# Substitutions in a minibinder against a class IV alcohol dehydrogenase

The target is a class IV alcohol dehydrogenase from Bacillota, possibly a single domain of the enzyme.

Target sequence: MAANVFQVRPVLYYGVATAEVIEQCGAKKALVITDPFMKDSDLLTSILQRLSAKMDYRLFADIRPDPDVSLVARGTEALLAYSPDLVIAVGGGSTIDTAKSILYCVKQALPDREAIKFIAIPTTSGTGSEVTNFSIVTVDGKKLAIVDDQLVPDIAILDAAFTESVPPVVTADTGIDVLTHALEAYFSTQASNYTDALAEKAIELVFTYLPRTVKNGKDKEAREQMHDASCLAGMAFTNASLGINHSLAHALGGSFHIPHGRANALLLPGVIGYNAASPVVARRCFRLAGLLGLSPADQADGVRRLLAAVRILIGSIGIPGSLAQMNIEREAFFRELPAMCQAALDDKCTATNPVVPSSQELAILLTQVYTGLAPDEVA

Starting minibinder: MSERKFIKKFKILLIALNALENGNDISGLEGNLDFKLDDDDSDDEKYQEVKFQVEIYKAIFEEYFVKKR

Predicted structure:
Amino acid sequence: MAANVFQVRPVLYYGVATAEVIEQCGAKKALVITDPFMKDSDLLTSILQRLSAKMDYRLFADIRPDPDVSLVARGTEALLAYSPDLVIAVGGGSTIDTAKSILYCVKQALPDREAIKFIAIPTTSGTGSEVTNFSIVTVDGKKLAIVDDQLVPDIAILDAAFTESVPPVVTADTGIDVLTHALEAYFSTQASNYTDALAEKAIELVFTYLPRTVKNGKDKEAREQMHDASCLAGMAFTNASLGINHSLAHALGGSFHIPHGRANALLLPGVIGYNAASPVVARRCFRLAGLLGLSPADQADGVRRLLAAVRILIGSIGIPGSLAQMNIEREAFFRELPAMCQAALDDKCTATNPVVPSSQELAILLTQVYTGLAPDEVA
Amino acid sequence: MSERKFIKKFKILLIALNALENGNDISGLEGNLDFKLDDDDSDDEKYQEVKFQVEIYKAIFEEYFVKKR
């Protein structure tokens, strides 16, 4: 029998100048992994100009969404050709995951090579990739999740200035990912006092600041709070895991190429309601409604008020209410439904869901997402 | 020496990839792999993991061992 474990591996820096933190690590050669947009940004350029007085650096700026094995291979070639003692990933989940994969593979294949310090600087407030132990890579057109503690960065720098250029649609989608991460960690069968503290704070921050961030991407306070929320939610779900909101979102994305955060948002009210059949989840909904200032009278009222708050939040940031509103054809949806249910049952996130689902129950949830009709709205 | 160890690992990965491509069991090779395959992974997931490693080993071989500095 193994002890229960809670772990946060990176040293987190926040509220400080990014260049100063990098300088303090004492590296001599840095490979900077980023995307073409960030490569040309004034913020990254000024940081690199300052760093050039203290260390040599080289850019690998080829990162694109949905990184595949060929991108990881090219980054590995760049790393080996340059032989850095520091890797700095500046970007979203795709950038950080690619850097994770490169370093992981080099360590596995060349274990006698000198260690390379890894700094992650997220430019989106969503994935929490800077603190997680997994990386997503596309192999032969299918996504592979690599899960290993060696993937976790040594240092994470939370500098919200990097997030100000994220468009409103992306801000909304990634912000709902933060909420979904925190809620599923909170309802997970692996939840603990440690992950609950992180999840509750992340939930409060998302409800308070996500609408402001979507409305004005230059709102510095809101950006800082959402960046913290993303990291807190990442720490929570890395330790507690997730649930069927993510399992169903993965299935939808596989069948209909729906953006991950968008799929999570559409599923979230239905999945909360489904899981609230568990008395543990109902009590946690009551607590969350209280924390959000919704003053629930009892557990059933707590579930109703939390669901209402979630629906209001999703609507306030411009996310459609149903899959039908996203132009997914009815016949195609129902044709794919059995396969989506099976994929969700097989998804690793399902194992930690507080309620063990049946294929029929998942089909009902997905059908409700397609129509946009909540169970209590059906006459 | 380090190259010899690398080539041994690379050969094992290539054998595993070929076995998976032909629908064959790789349980006898899993202890020799540098990464863990989850026992609950489907054959497709195992293929993806091995294929990923093979492609990266190709890149490392070319850049680190063939293109000497």

All structures and binding effects described here are computed predictions, not experimental measurements.

## Variant 1: D38Q + Q48L

With D38Q + Q48L, predicted binding was stronger. Gln48, in the binder's third helix, had hydrogen-bonded to the backbone of target Val139 and Lys142 and rested against Val139 and Leu144. Leucine gave up the hydrogen bonds but lay against all three residues, a plausible fit for a largely nonpolar strand surface.

In the binder's loop, Asp38 had only grazed target Lys348, and Gln38 grazed Val147 as well. Binder Asp44 lost its salt bridge to target Lys142. Better packing at 48 is the likelier explanation, though neither substitution was tried alone. This variant became the reference.

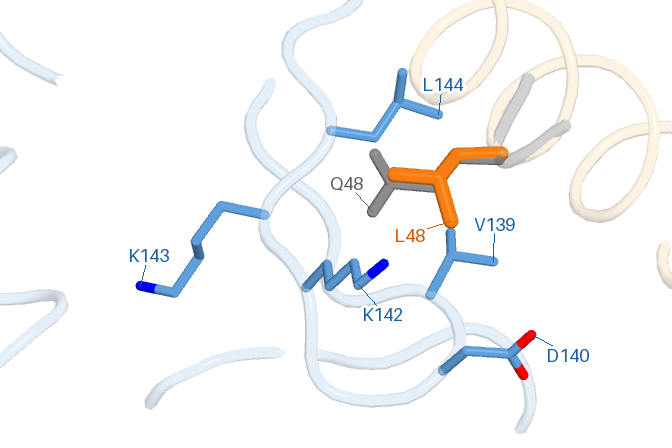
Q48L beside target Val139, Asp140, Lys142, Lys143 and Leu144, with the old side chain in gray, the new one in orange and target residues in blue. Only one of the repeated predictions is pictured each time, with dashes for its possible hydrogen bonds; the text follows the consensus of the predictions, so the two can differ.

## Variant 2: K36Y + I56R

K36Y + I56R was predicted to diminish binding sharply, and the binder could no longer be placed with confidence. Its loop residue Lys36 had made no lasting contact, whereas Ile56, in the third helix, had sat against target Val72, Ala73 and Cys105. Arginine is long and charged, and burying it among those side chains would probably be costly. That makes I56R the main suspect, although the change at 36 cannot be excluded. The reference stayed.

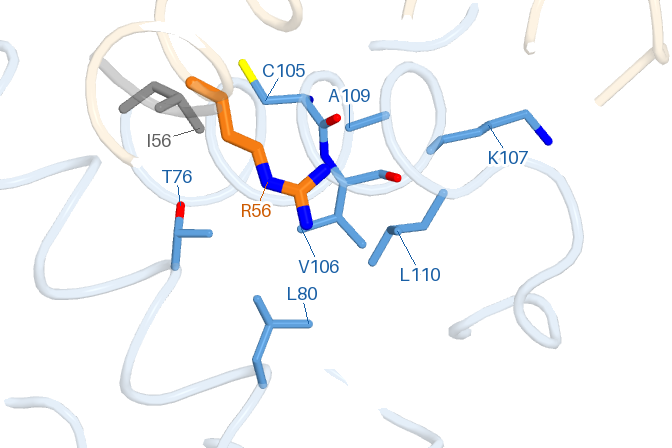
I56R laid onto the earlier design's pose, with target Thr76, Leu80, Cys105, Val106, Lys107, Ala109 and Leu110.

## Variant 3: F52A + I60V

Predicted binding was far weaker for F52A + I60V, which gave no reliable model of the complex. Both substitutions shrank side chains in the binder's third helix. Phe52 had filled a hydrophobic site formed by target Val69, Val72, Cys105, Val137, Val139, Leu144 and Ile146, while Ile60 had lain against target Thr76, Leu80 and Leu110. Removing the ring presumably left much of its site empty, and trimming residue 60 may have added to the loss. Both were discarded.

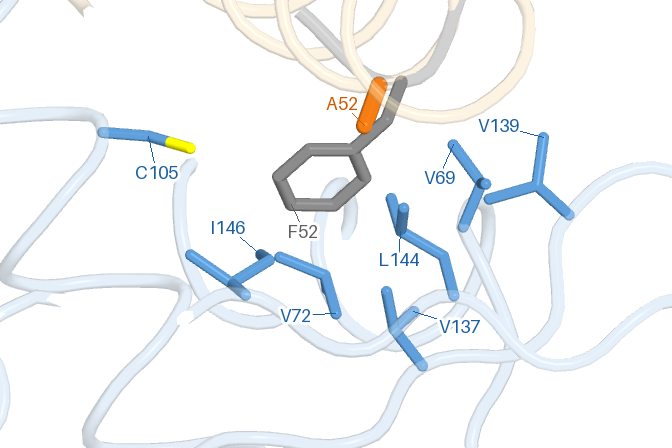
F52A laid onto the earlier design's pose, among target Val69, Val72, Cys105, Val137, Val139, Leu144 and Ile146.

## Variant 4: L48Q + E55I + I56W + I60W

The predicted effect of L48Q + E55I + I56W + I60W was strongly negative, and the binding pose became uncertain. All four positions lie in the binder's third helix. L48Q restored the starting residue, and E55I replaced a glutamate that had leaned on target Val69. The tryptophans replaced isoleucines already fitted against the target's helices, so overcrowding is a reasonable guess, although no single substitution can be blamed. None was kept.

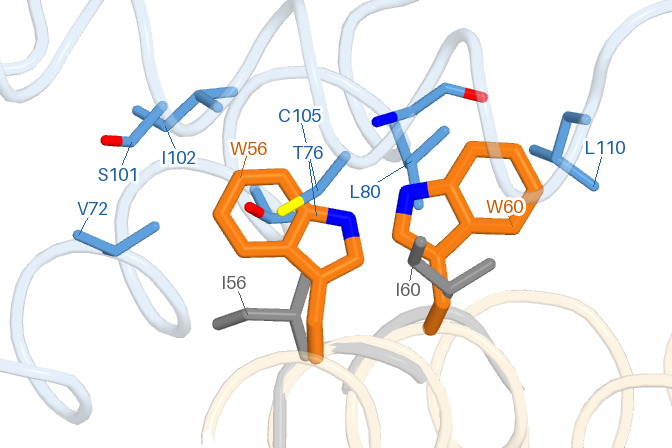
I56W + I60W laid onto the earlier design's pose, with target Val72, Thr76, Leu80, Ser101, Ile102, Cys105, Val106 and Leu110.

## Variant 5: D34P + D41S

D34P + D41S was expected to enhance affinity. Both positions are in the binder's loop. Pro34 only brushed target Gln108, as Asp34 had. Ser41 gave up the aspartate's salt bridge to target Lys348 and made no stable contact of its own, while binder Gln38 gained a hydrogen bond to the backbone of target Val147.

The direct contacts explain little here. Proline restricts the backbone, and removing two charges from an acidic stretch could reduce internal repulsion, so the loop may have settled more favorably. This variant became the reference.

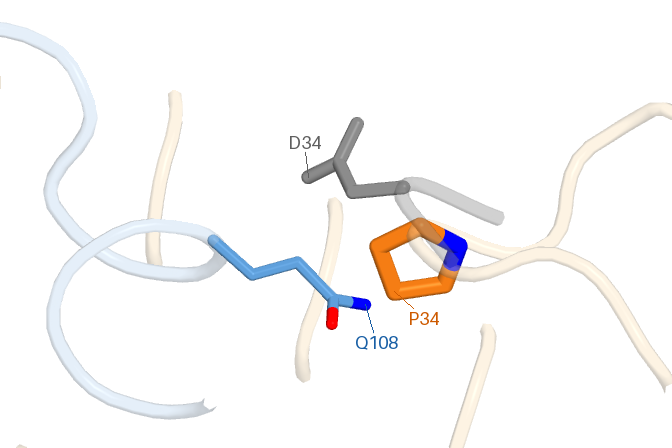
D34P next to target Gln108.

## Variant 6: I12V + Q53M

I12V + Q53M left predicted binding essentially unchanged. Position 12, in the binder's first helix, had no persistent target contact with either side chain. In the third helix, Gln53 had skimmed target Tyr104, and Met53 skimmed Cys105 and Gln108 instead. Trading one marginal contact for others apparently offered little, and the reference was retained.

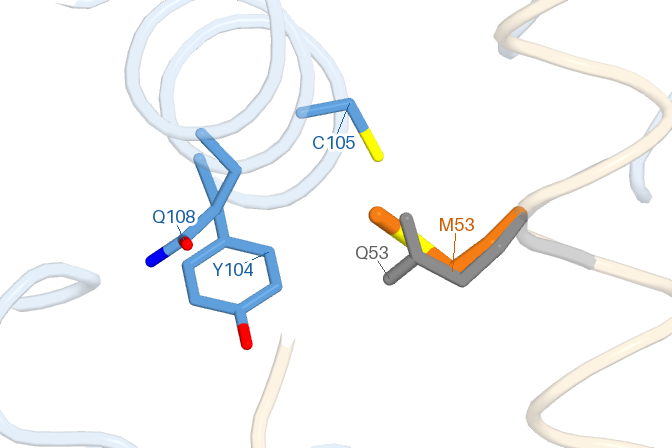
Q53M with target Tyr104, Cys105 and Gln108.

## Variant 7: S41F + D44E + Q53M + Y57F

Predicted binding was improved by S41F + D44E + Q53M + Y57F. Where Ser41 had made no contact, Phe41 reached from the binder's loop to target Leu144. In the third helix, Glu44 lay against target Lys142 and restored the salt bridge, perhaps because it is longer than aspartate. Met53 now settled onto target Tyr104 and Cys105, and Phe57 kept the tyrosine's contact with target Ala109.

Elsewhere, binder Asp40 gained packing and a backbone hydrogen bond with target Lys348. Binder Glu49 reached target Ile146, while binder Phe52 lost touch with Leu144. Broader nonpolar coverage and the recovered charge pair could both have helped. Q53M had brought no gain in variant 6, so any contribution from it probably depended on context. All four were carried into the new reference.

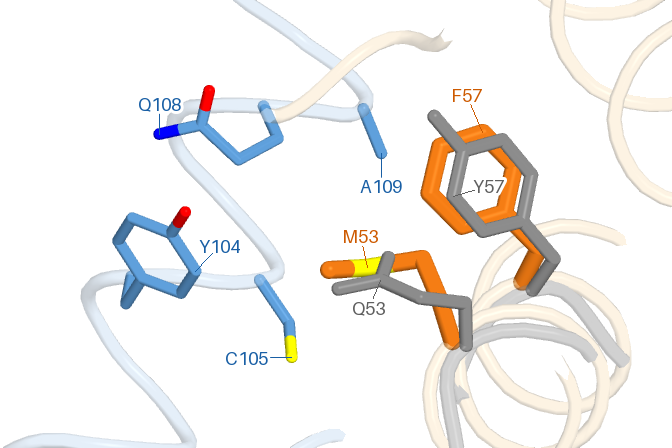
Q53M + Y57F with target Tyr104, Cys105, Gln108 and Ala109.

## Variant 8: E49L + A59T

For E49L + A59T, predicted binding stayed about the same. In the binder's third helix, Leu49 touched target Leu144 and Ile146 just as glutamate had, suggesting that glutamate's methylene groups already served that purpose. Thr59 contacted target Thr76 and Glu77, where alanine had contacted Ala73 and Glu77.

Binder Glu45 picked up target Leu144, and binder Met53 shifted from target Tyr104 to Gln108. Binder Glu63 came close to the like charge of target Glu77. Small gains and losses may have cancelled, and neither substitution was adopted.

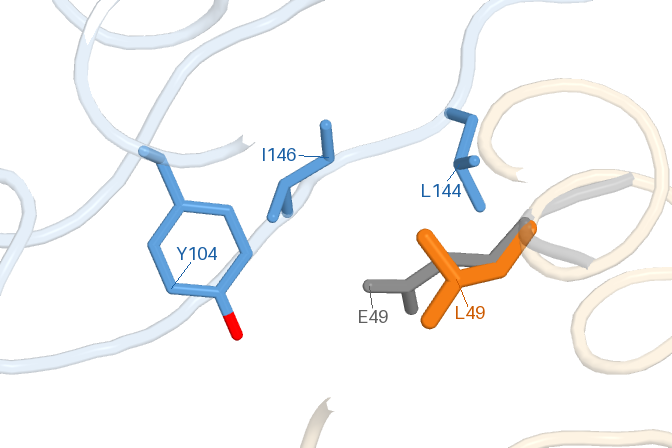
E49L with target Tyr104, Leu144 and Ile146.

## Variant 9: F10L + E62K

F10L + E62K had no appreciable effect on predicted binding. Neither position 10, in the binder's first helix, nor position 62, in its third, engaged the target before or after. That probably explains why even a charge reversal was tolerated. The reference stood.

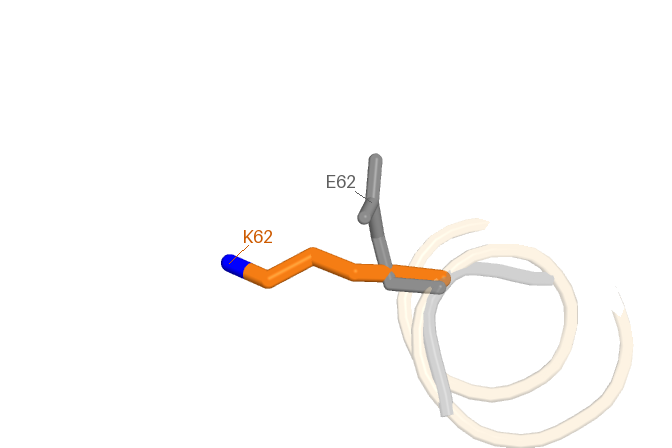
E62K, with no target residue close enough to be drawn.

## Variant 10: R4E + A59T

The predicted effect of R4E + A59T was neutral. Residue 4, in the binder's first helix, formed no lasting target contact with either charge. Binder Thr59 kept alanine's contacts with target Ala73 and Glu77 and added Thr76, but binder Glu63 again approached the negative charge of target Glu77. Threonine thus seemed to fit at 59 without net benefit, as in variant 8, and the pair was not carried forward.

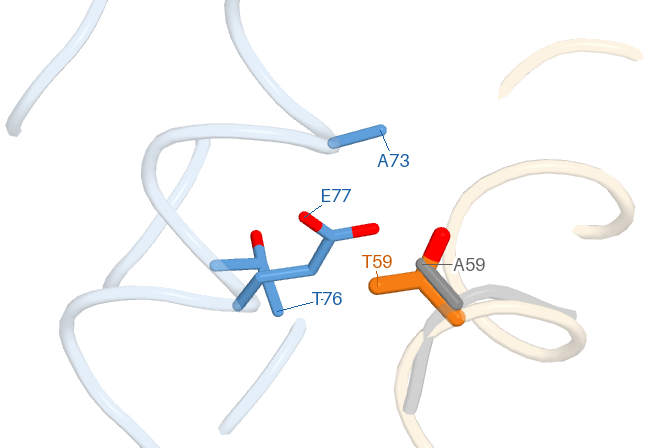
A59T with target Ala73, Thr76 and Glu77.

## Variant 11: K36M + K51Y

K36M + K51Y was expected to reduce affinity. Binder loop position 36 only grazed target Tyr104, whether lysine or methionine. Lys51, in the third helix, had rested on target Val139 and Asp140 and formed a salt bridge with the latter. Tyr51 kept only the Val139 contact, and binder Glu49 also lost target Ile146. The missing charge pair is the likeliest cause, since lysine suits this spot with both its hydrocarbon chain and its positive tip. The reference was kept.

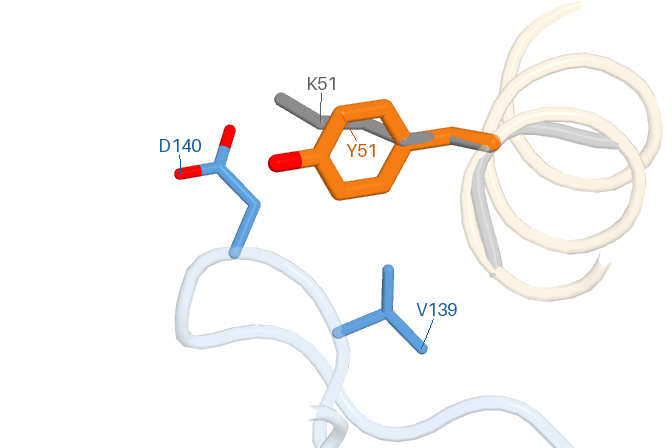
K51Y with target Val139 and Asp140.

## Variant 12: E45D + L48W + I60L + F65Y

With E45D + L48W + I60L + F65Y, predicted binding was greatly reduced, and no trustworthy pose emerged. All four residues, in the binder's third helix, had been in contact with the target. Glu45 had formed a salt bridge with target Lys348, and Leu48 had covered target Val139, Lys142 and Leu144. Ile60 had nestled among target Thr76, Leu80, Val106, Ala109 and Leu110, with binder Phe65 also on Leu110.

A shorter acid, a much larger ring, altered branching or an added hydroxyl could each have disturbed the fit, and their effects cannot be separated. All were dropped.

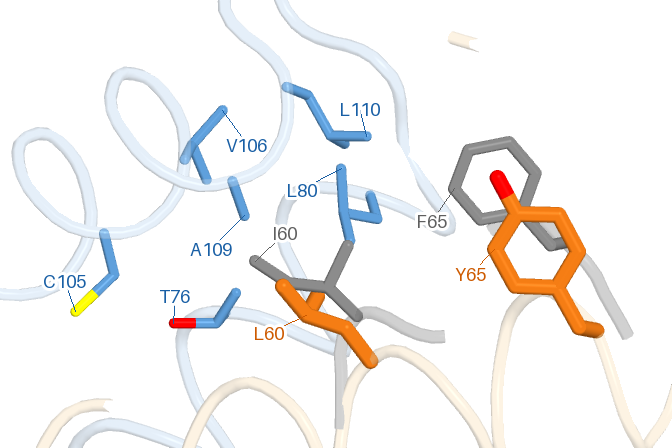
I60L + F65Y with target Thr76, Leu80, Cys105, Val106, Ala109 and Leu110.

## Variant 13: F6L + D40P + E49H + F57I

Predicted binding became much weaker with F6L + D40P + E49H + F57I. Leu6 in the binder's first helix and Ile57 in its third still touched target Ala109, as the phenylalanines had. Loop residue Pro40 kept the backbone hydrogen bond to target Lys348 but lost its packing there. His49 retained target Leu144 and lost Ile146.

Binder Leu48, Met53 and Ile60 lost target Lys142, Tyr104 and Ala109, respectively, while binder Phe41 gained Lys348 and Met53 gained Gln108. This suggests a general loosening, though the contacts do not fully account for so large a drop. The reference remained in place.

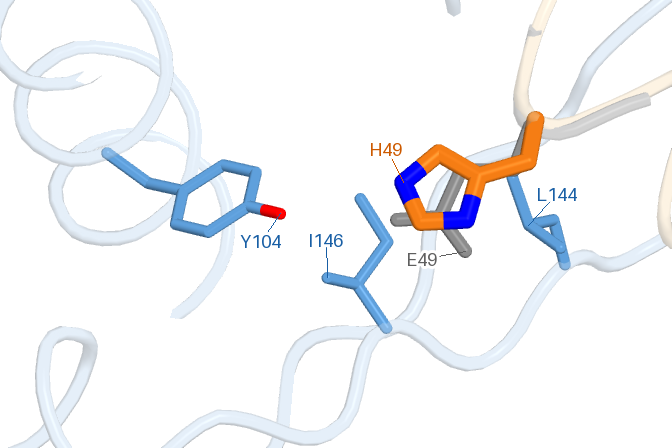
E49H with target Tyr104, Leu144 and Ile146.

## Variant 14: F6Q + F41V + E55S + F65S

F6Q + F41V + E55S + F65S had a negative predicted effect. Binder Gln6 exchanged phenylalanine's contact with target Ala109 for a hydrogen bond to the Gln108 backbone and packing against Pro111. The smaller Val41 left target Leu144 and only brushed Lys348, Ser55 scarcely reached target Val69, and Ser65 lost target Leu110.

Binder Ser2 and Gln38 gained hydrogen bonds to target Asp112 and the Ala145 backbone, respectively, and binder Met53 reached Gln108. However, binder Lys9 lost its hydrogen bond to the Gln108 backbone, and binder Asp40 let go of Lys348. The new polar contacts apparently could not make up for these losses, and the variant was set aside.

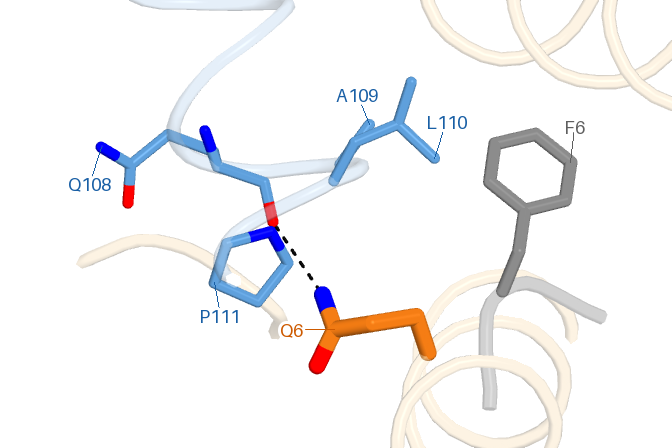
F6Q with target Gln108, Ala109, Leu110 and Pro111.

## The final design

Variant 7 was the best overall, differing from the start by D34P + D38Q + D41F + D44E + Q48L + Q53M + Y57F. Its predicted binding was far stronger than the starting design's, and its interface was modelled with confidence.

Final sequence: MSERKFIKKFKILLIALNALENGNDISGLEGNLPFKLQDDFSDEEKYLEVKFMVEIFKAIFEEYFVKKR

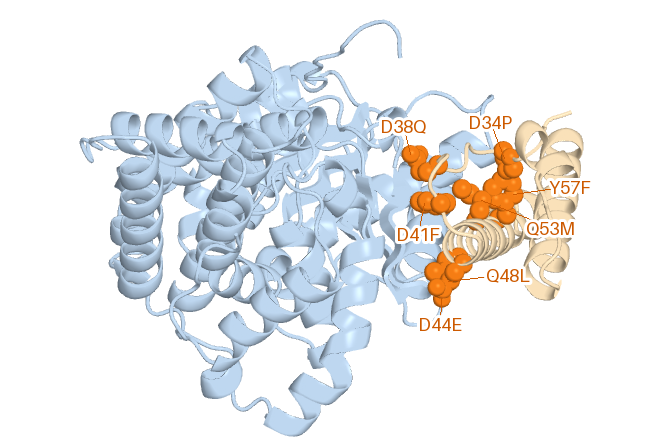
The whole final complex, with the target in pale blue, the binder in pale orange and side chains that differ from the start as orange spheres.

## What the predictions favor

The predictions favor a closely fitted hydrophobic face on the binder's third helix: an aromatic Phe52 between the target's helices and strands, and medium-sized, branched Ile56 and Ile60 along the helices. Around this core, the best model had Leu48 and Phe41 on target Leu144, Met53 on target Tyr104 and Cys105, Phe6 and Phe57 on target Ala109, and Tyr64 and Phe65 on target Leu110.

At the rim, the models favor long, complementary charges: binder Lys51 with target Asp140, binder Glu44 with target Lys142, and binder Glu45 with target Lys348. Binder positions 4, 10, 12 and 62 tolerated the changes tried, as did 59 with threonine.

The main things to avoid appear to be shrinking Phe52, putting charge or bulk at 56, reshaping Ile60, removing the charge at 51, and trading peripheral aromatics for smaller side chains. Because substitutions always came in combination, each of these position-specific preferences remains an inference.